A nanobody against the threonine transporter RhtB

The surface this nanobody covers on the gammaproteobacterial threonine transporter RhtB is built from two helical stretches, neighboring loops and a little strand. It mixes leucines and aromatic rings with charges of both signs. Every structure and binding outcome here comes from computation rather than experiment.

Target sequence: MTSTTHAIFNGPLELGTRSSLILIALEKRFSLDDLVLLDYALLYSQDFGGPENLHPALPNHIAEIGHRREFLPESLSFFSKRGLISAHIEESGYYYSANQQTLHFVSCLKSEYYRKSWVRLGWLKNNYKYLSEQSFPKFNG

Starting nanobody: QLQLVESGGGLVQAGGSMRLSCAASRNISDLAVGWHRQAPGKQRELVAKIEDDYTKYADSVKGRFTISRDNTKNTVYLQMNSLKVEDTAVYYCAAKLGLFSSPYWGQGTQVTVSS

Modelled complex:
Amino acid sequence: MTSTTHAIFNGPLELGTRSSLILIALEKRFSLDDLVLLDYALLYSQDFGGPENLHPALPNHIAEIGHRREFLPESLSFFSKRGLISAHIEESGYYYSANQQTLHFVSCLKSEYYRKSWVRLGWLKNNYKYLSEQSFPKFNG
Amino acid sequence: QLQLVESGGGLVQAGGSMRLSCAASRNISDLAVGWHRQAPGKQRELVAKIEDDYTKYADSVKGRFTISRDNTKNTVYLQMNSLKVEDTAVYYCAAKLGLFSSPYWGQGTQVTVSS
């Protein structure tokens, strides 16, 4: 295992930080449900025809998605309240986007984990539009 | 908040052409936008969609229909060429923010292709 971080990789800080990376890289507004899928696809890109997974594969995809759905709202709220990301109210719910503070924050992330993350983010930027078209596990709550 | 209004539908002879327009009430540059259609007794189906430079078409319209947009006019177009009787349907404009939100829908415009 060559990870430079031993911490719990799906804690609120980690989820919020990866969401910040996704928002910077993809340059779009995304909802909570969008970010749940995009975070999963970033870590387990092989499931979507992408590069080698950033994290070790786990046996329960539904539990992984459920965890993100449960804890990502707190992360997004925390990051939004501190101005690290922007929140937008739309008719269909809350959406999030990067801002200048997001750029400053992610520019400080220099570890090998984040370098590897940027490789997968490049793939995700070119392929995220296909994710809504592919057959893959649906989010059920 | 977001309203979509279709226009340009009507009656056309088979083999003819028609252009549908969808006017949006606000900027649509960051949305996935598209056209769906519903023939009598059938389910609504995707016809064409566009997001940035990515386009997708139903197999039944490939090579005959072209989706485009003008972000300065907040408008999406569907150019329909070589029309067939089976293209007869109500055509709906749709727009999505993000990947999984419910689309915003227009009220639809009727296209009728006569033989």

Numbering runs sequentially along each chain, without an antibody scheme. At the start, the binder's CDR1 meets the target's Arg29 and Glu90, CDR2 faces target Lys28 and the helix around Lys129, and CDR3 lies across target Phe30, Asp34, Leu37 and Tyr95. All replacements are in the binder, and each design is made from the running best and compared with it.

Q: Could you tell me whether F100Y/Y104R improves the predicted affinity?

A: No, predicted affinity drops. In CDR3, Phe100 rests against target Asp33, Asp34, Leu37, Ser132 and Phe139, while the binder's Tyr104 touches target Glu91. With an added hydroxyl and a new positive charge, the binder cannot be placed reliably, and neither replacement can be blamed alone.

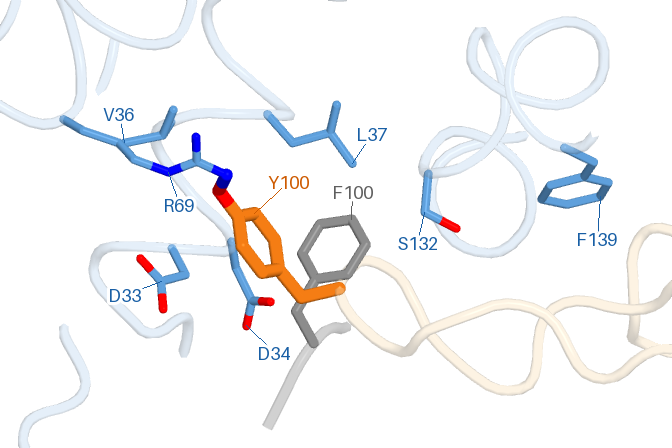
F100Y near target Asp34, Leu37 and Phe139, with the old side chain gray, the new one orange and target residues blue. In every panel, a dashed line is a polar contact in that particular model; the discussion ignores those that don't recur across predictions.

Q: How does modelled binding shift, if at all, with L99F?

A: It shifts downward. Leu99 of CDR3 nestles among target Phe30, Asp34, Leu38 and Tyr128. Phenylalanine is also hydrophobic, but it yields no dependable complex, perhaps because its ring is too large for the space.

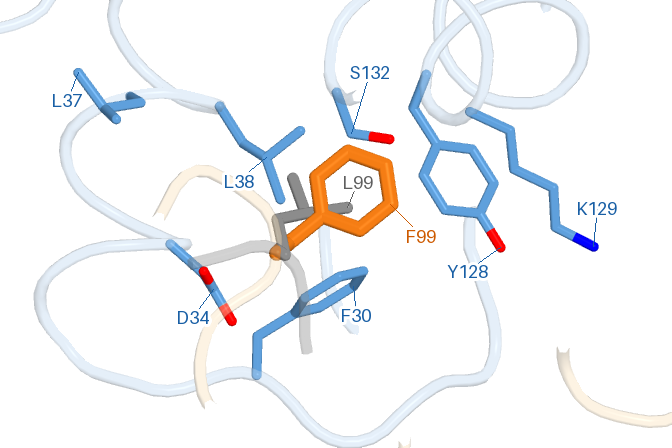
L99F among target Phe30, Asp34, Leu38 and Tyr128.

Q: Good or bad for predicted binding: D52E?

A: Bad. Asp52 of CDR2 forms salt bridges with target Lys28 and Lys129. Glutamate keeps the charge but reaches one carbon farther, and the binder's position becomes uncertain, suggesting that length matters here.

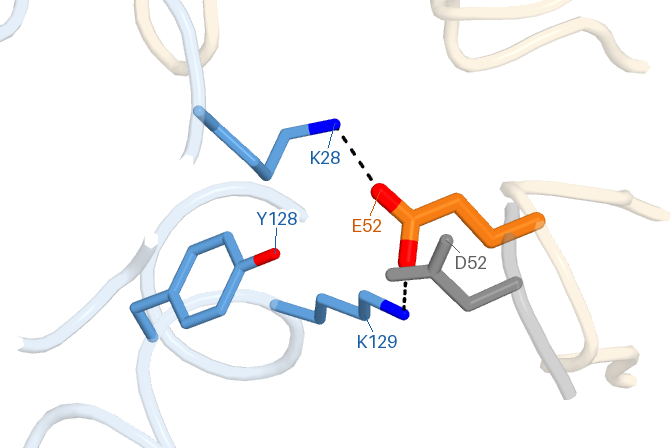
D52E beside target Lys28, Tyr128 and Lys129.

Q: Compared with the running best, does L97E/F100P improve computed binding?

A: No, computed binding declines. Leu97 of CDR3 lies against target Arg29, Glu90 and Tyr95, and the binder's Phe100 backbone hydrogen-bonds to target Asp34. Glutamate adds a charge, while proline removes both the aromatic ring and the backbone NH. Either could hurt, and there is no trustworthy structure to consult.

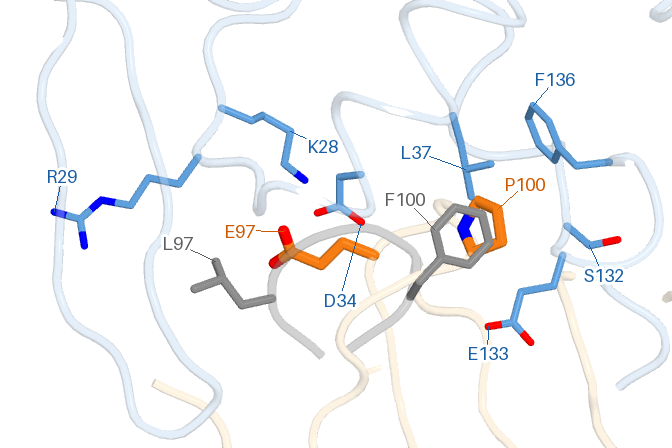
L97E/F100P, with target Arg29, Asp34 and Leu37 in view.

Q: Is L97E alone predicted to make the binder hold on better?

A: No, it is predicted to bind worse, even without the proline. The new contacts are unresolved, but an acid next to the target's Glu90 is plausibly a poor substitute for a nonpolar side chain.

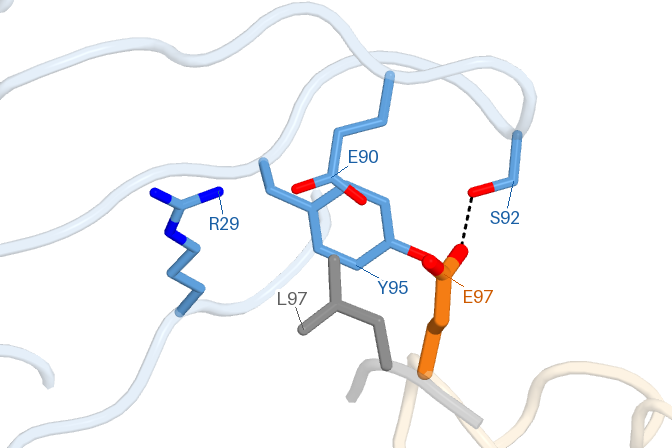
L97E near target Arg29, Glu90 and Tyr95.

Q: Can you say whether Y54F raises the modelled affinity?

A: No, modelled affinity drops. Tyr54 of CDR2 leans on target Lys129 and Tyr130 and hydrogen-bonds to target Glu133. With phenylalanine, no convincing arrangement emerges, so this position may prefer a ring that carries a polar group.

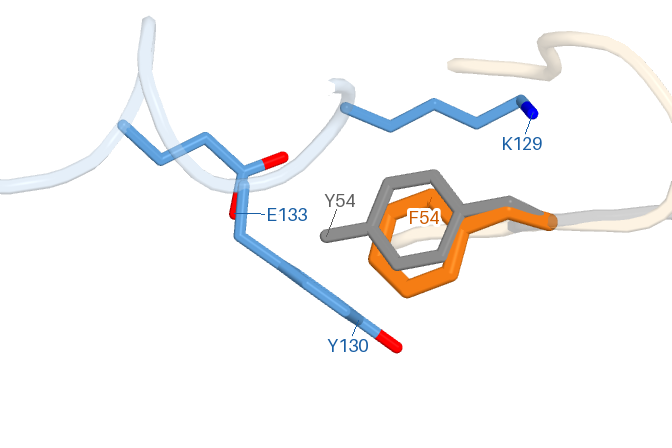
Y54F laid onto the earlier design's pose, beside target Lys129, Tyr130 and Glu133.

Q: Which way, if any, does predicted binding move with S101G?

A: It moves upward, and this design becomes the running best. Serine and glycine at this CDR3 position both merely graze target Ser92 and Tyr95, so contacts do not explain the gain. Glycine may let the loop bend more comfortably.

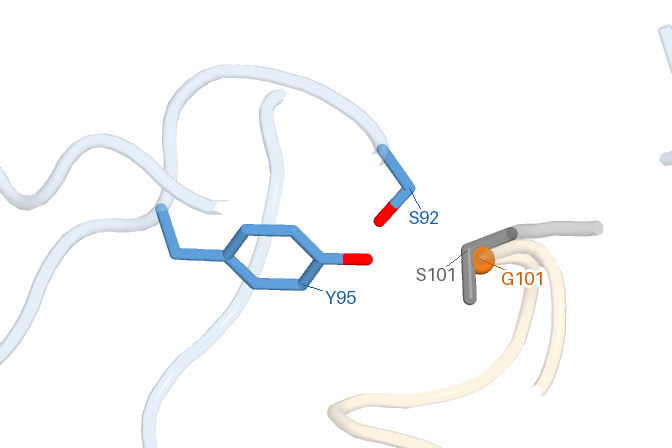
S101G near target Ser92 and Tyr95.

Q: Good or bad for computed binding: Y54W/F100L?

A: Good, and both replacements join S101G in the running best. The binder's Trp54 stays against target Lys129 and Tyr130, hydrogen-bonding to Tyr130 instead of Glu133. Its Leu100 keeps contact with target Asp33 and Leu37 and the backbone bond to Asp34, though it no longer presses against that aspartate. Framework Gln1 also picks up a contact with target Glu91. The credit cannot be divided between the two replacements.

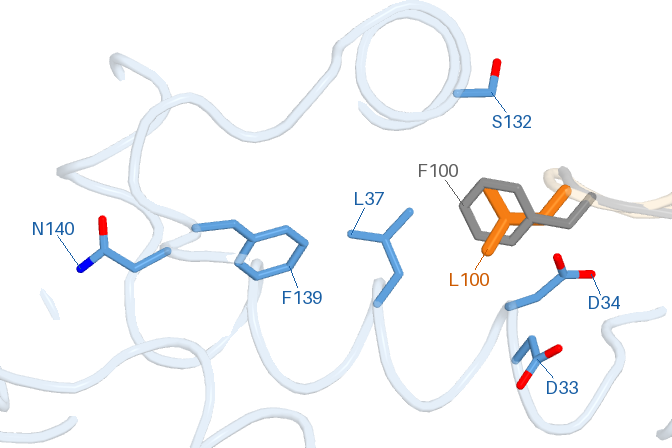
F100L near target Asp33, Asp34 and Leu37.

Q: Against the running best, does S29D/K96Q improve modelled binding?

A: No, modelled binding is on a par, and the pair is not kept. Ser29 of CDR1 only brushes target Lys28, as does aspartate. Lys96 of CDR3 skims target Ser132, and glutamine makes no lasting contact. Little seems to be at stake at either position.

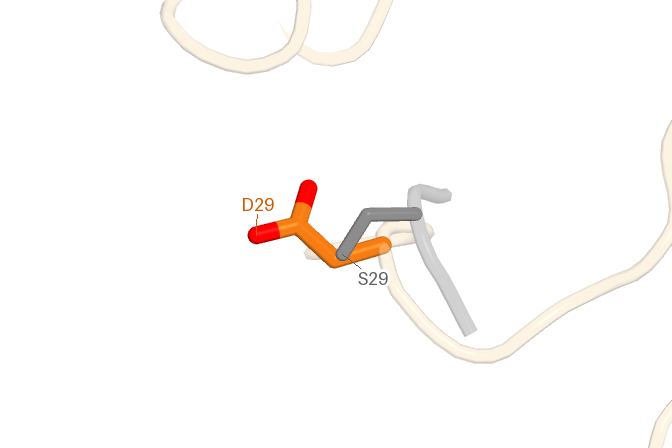
S29D, with no target residue close enough to be drawn.

Q: Does G98A strengthen predicted binding?

A: No, it is predicted to bind far worse. Gly98 of CDR3 lightly touches target Arg29, Phe30, Asp34 and Tyr95, yet one added methyl group leaves the binder without a reliable placement. Space may be tight, or the loop may need backbone angles that favor glycine.

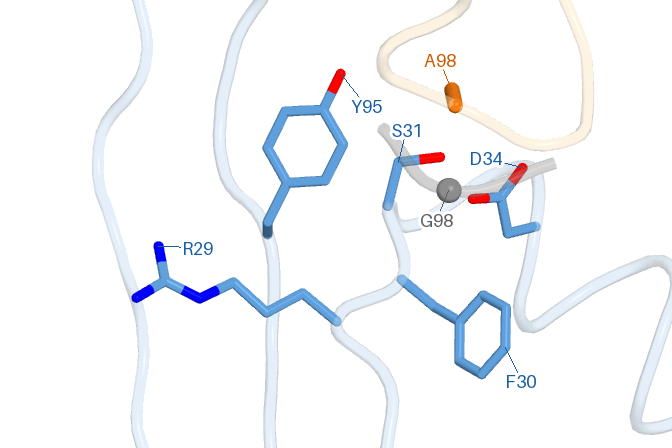
G98A near target Arg29, Phe30, Asp34 and Tyr95.

Q: Would you tell me whether K96N/L97W improves the computed affinity?

A: No, computed affinity is steady, and the running best stands. Binder Trp97 covers target Arg29, Glu90 and Tyr95 as leucine does, while binder Asn96 loses the faint touch on target Ser132. New hydrogen bonds run from the binder's Gly98 and Tyr104 to target Arg29 and Ser92, respectively. Losses elsewhere, including the salt bridge from binder Lys49 to target Glu133, may offset them.

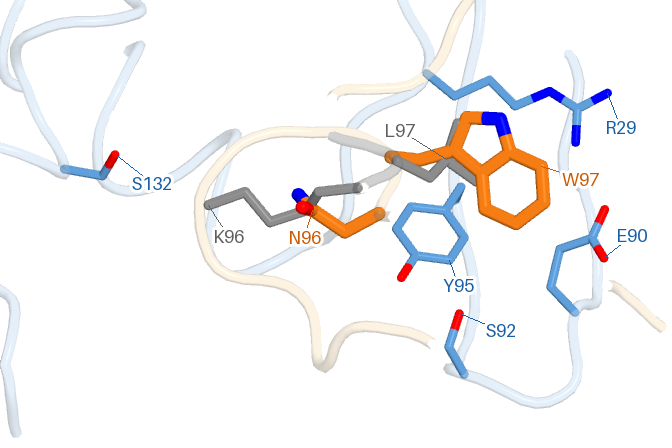
K96N/L97W near target Arg29, Glu90, Tyr95 and Ser132.

Q: How does predicted binding shift, if at all, with L31F?

A: It shifts upward, and L31F enters the running best. Leu31 of CDR1 has no persistent target contact, whereas phenylalanine just reaches target Arg29. The binder's Tyr104 also gains a hydrogen bond to target Glu90, so the benefit may be indirect, through the way the loops sit.

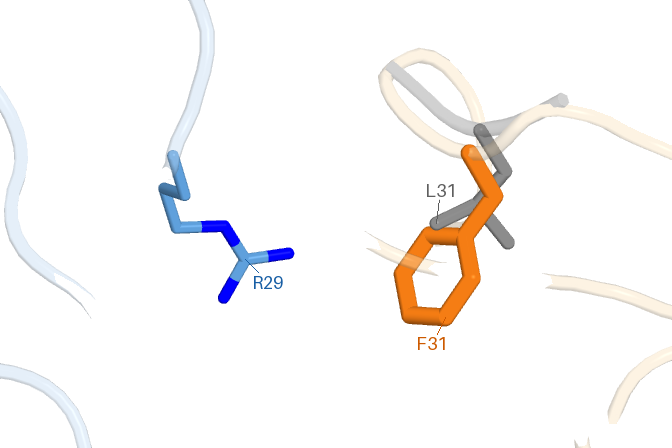
L31F near target Arg29.

Q: Good or bad for modelled binding: L97E, now on this running best?

A: Bad, by a wide margin. Binder Glu97 forms a salt bridge with target Arg29 but sits close to the target's negative Glu90. The binder's Asp30 loses its own bridge to that arginine, and its Tyr104 lets go of target Glu90 and Glu91. The new ion pair apparently cannot repay the repulsion and the lost contacts.

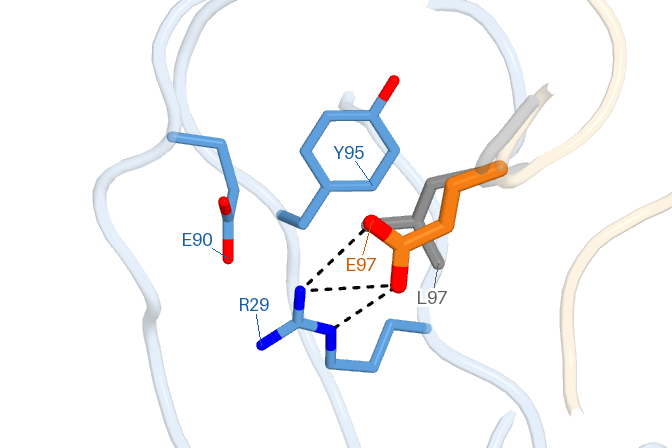
L97E beside target Arg29, Glu90 and Tyr95.

Q: Compared with the running best, does F31D/Y104K improve predicted binding?

A: No, predicted binding declines. Binder Asp31 grazes target Arg29 much as phenylalanine does. Binder Lys104 gives up tyrosine's hydrogen bond to target Glu90 and scarcely reaches Glu91. Both new charges look complementary, yet neither forms a salt bridge, and their separate effects are unknown.

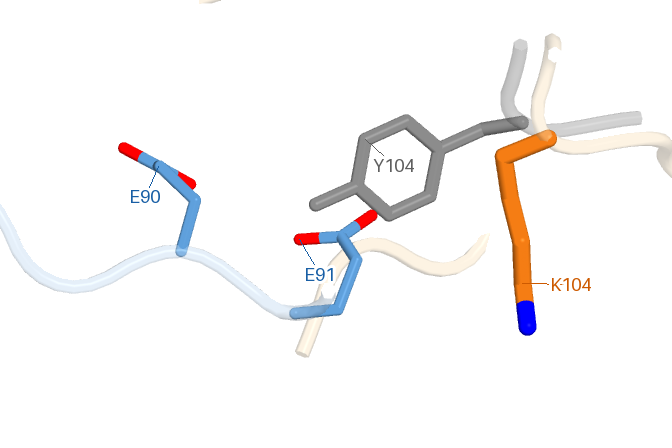
Y104K near target Glu90 and Glu91.

Q: Does D52Y tighten computed binding?

A: No, computed binding is far worse. A bulky neutral ring cannot reproduce the salt bridges from the binder's Asp52 to target Lys28 and Lys129, which may be why no credible complex appears.

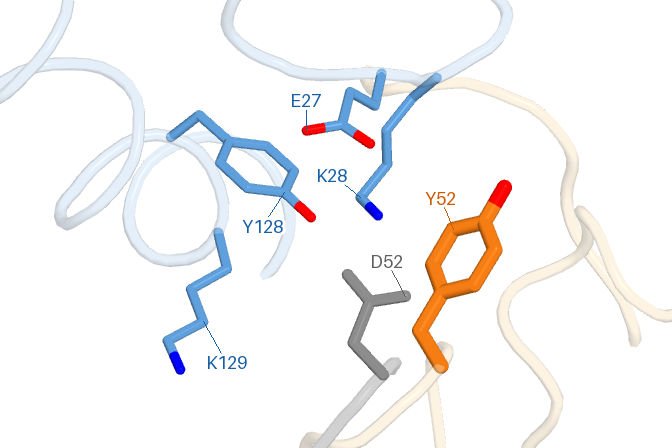
D52Y near target Lys28, Tyr128 and Lys129.

Q: Can you tell me whether L99K/Y104E improves the predicted affinity?

A: No, predicted affinity drops steeply, and the binder's placement is unclear. Lysine brings a charge to where leucine meets target Phe30, Leu38 and Tyr128, while glutamate brings an acid toward target Glu90 and Glu91. Either could be costly.

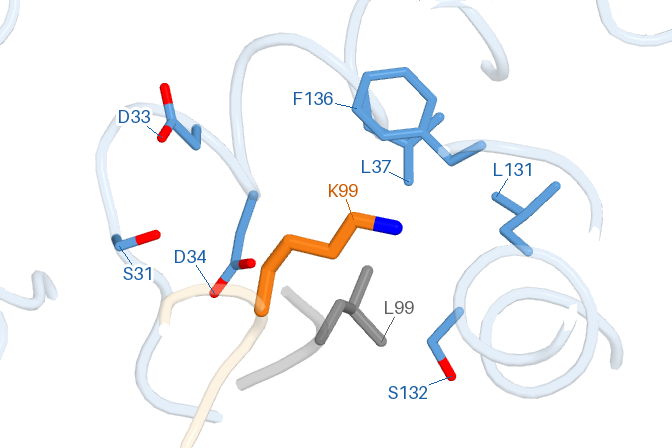
L99K laid onto the earlier design's pose, near target Asp34, Leu37 and Ser132.

Q: How does modelled binding move, if at all, with D52P?

A: It moves sharply downward. Proline forfeits the bridges to target Lys28 and Lys129, only brushing the former. The neighboring binder residue, Glu51, also loses its hold on target Tyr128 and Lys129, suggesting that the disturbance spreads along CDR2.

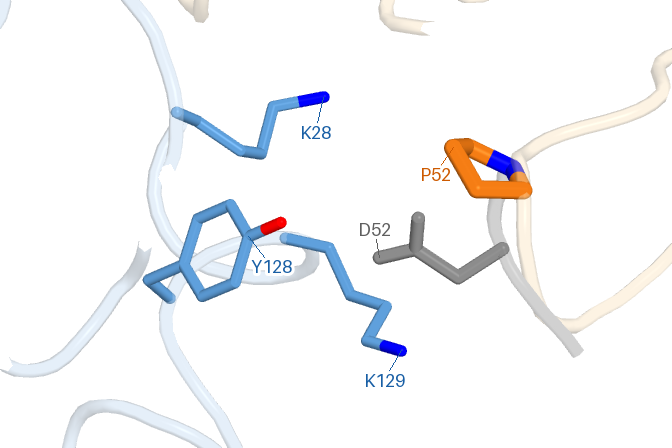
D52P beside target Lys28, Tyr128 and Lys129.

Q: Good or bad for predicted binding: R26K?

A: Neither good nor bad, so it is left behind. Arg26 of CDR1 pairs with target Glu90 but lies near the target's positive Arg29. Lysine keeps the pairing and avoids that neighbor. Perhaps cancelling this relief, binder Asp52 loses its bridge to target Lys129, and binder Tyr104 its hydrogen bond to target Glu90.

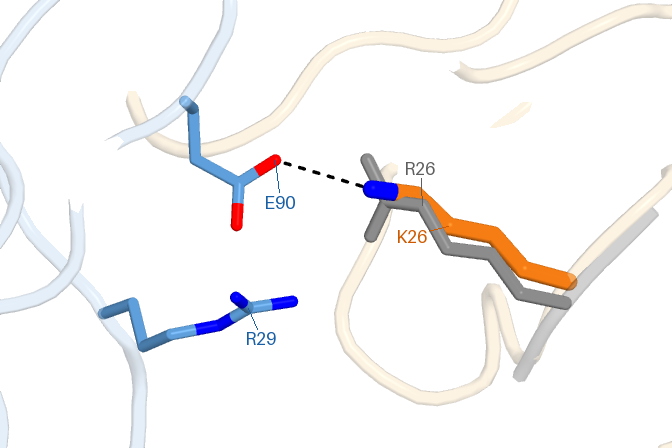
R26K near target Arg29 and Glu90.

The best design overall carries L31F/Y54W/F100L/S101G. It is predicted to bind far better than the starting nanobody, with moderate confidence in the modelled interface.

Final sequence: QLQLVESGGGLVQAGGSMRLSCAASRNISDFAVGWHRQAPGKQRELVAKIEDDWTKYADSVKGRFTISRDNTKNTVYLQMNSLKVEDTAVYYCAAKLGLLGSPYWGQGTQVTVSS

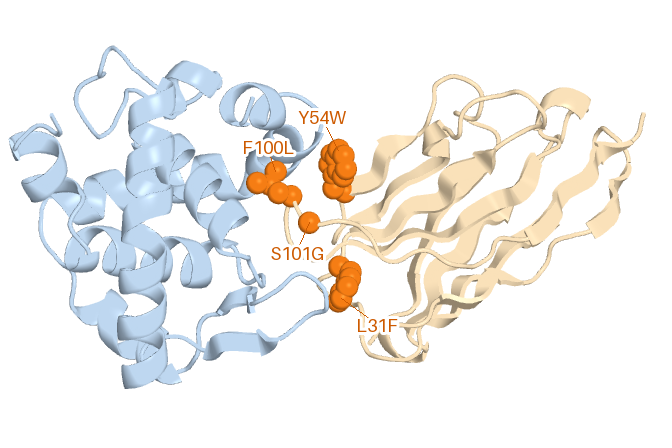
The whole final complex, with the target pale blue, the binder pale orange and the side chains that differ from the start as orange spheres.

For this target, the predictions favor a hydrophobic CDR3. Binder Leu99 suits the patch formed by target Phe30, Leu38 and Tyr128, and binder Leu100 sits against target Leu37, with both backbones bonding to target Asp34. Binder position 97 favors a nonpolar side chain over target Arg29, Glu90 and Tyr95: leucine serves, and tryptophan is tolerated alongside K96N. Glycine is preferred at binder positions 98 and 101, and phenylalanine at 31, although they hardly touch the target.

Around that center, the predictions favor well-placed charges and rings with polar groups. The binder's short, acidic Asp52 pairs with target Lys28 and Lys129, its Trp54 lies against target Lys129 and Tyr130, and its Tyr104 bonds to target Glu90. The best design also retains salt bridges from binder Arg26 to target Glu90, from binder Asp30 to target Arg29, and from binder Lys49 and Lys56 to target Glu133.

In the binder, the predictions argue against an acid at 97, even a methyl group at 98, phenylalanine at 54 or 99, and a longer or uncharged residue at 52. Charges at 99 or 104, and tyrosine or proline at 100, also deserve caution, though they appear only in paired replacements.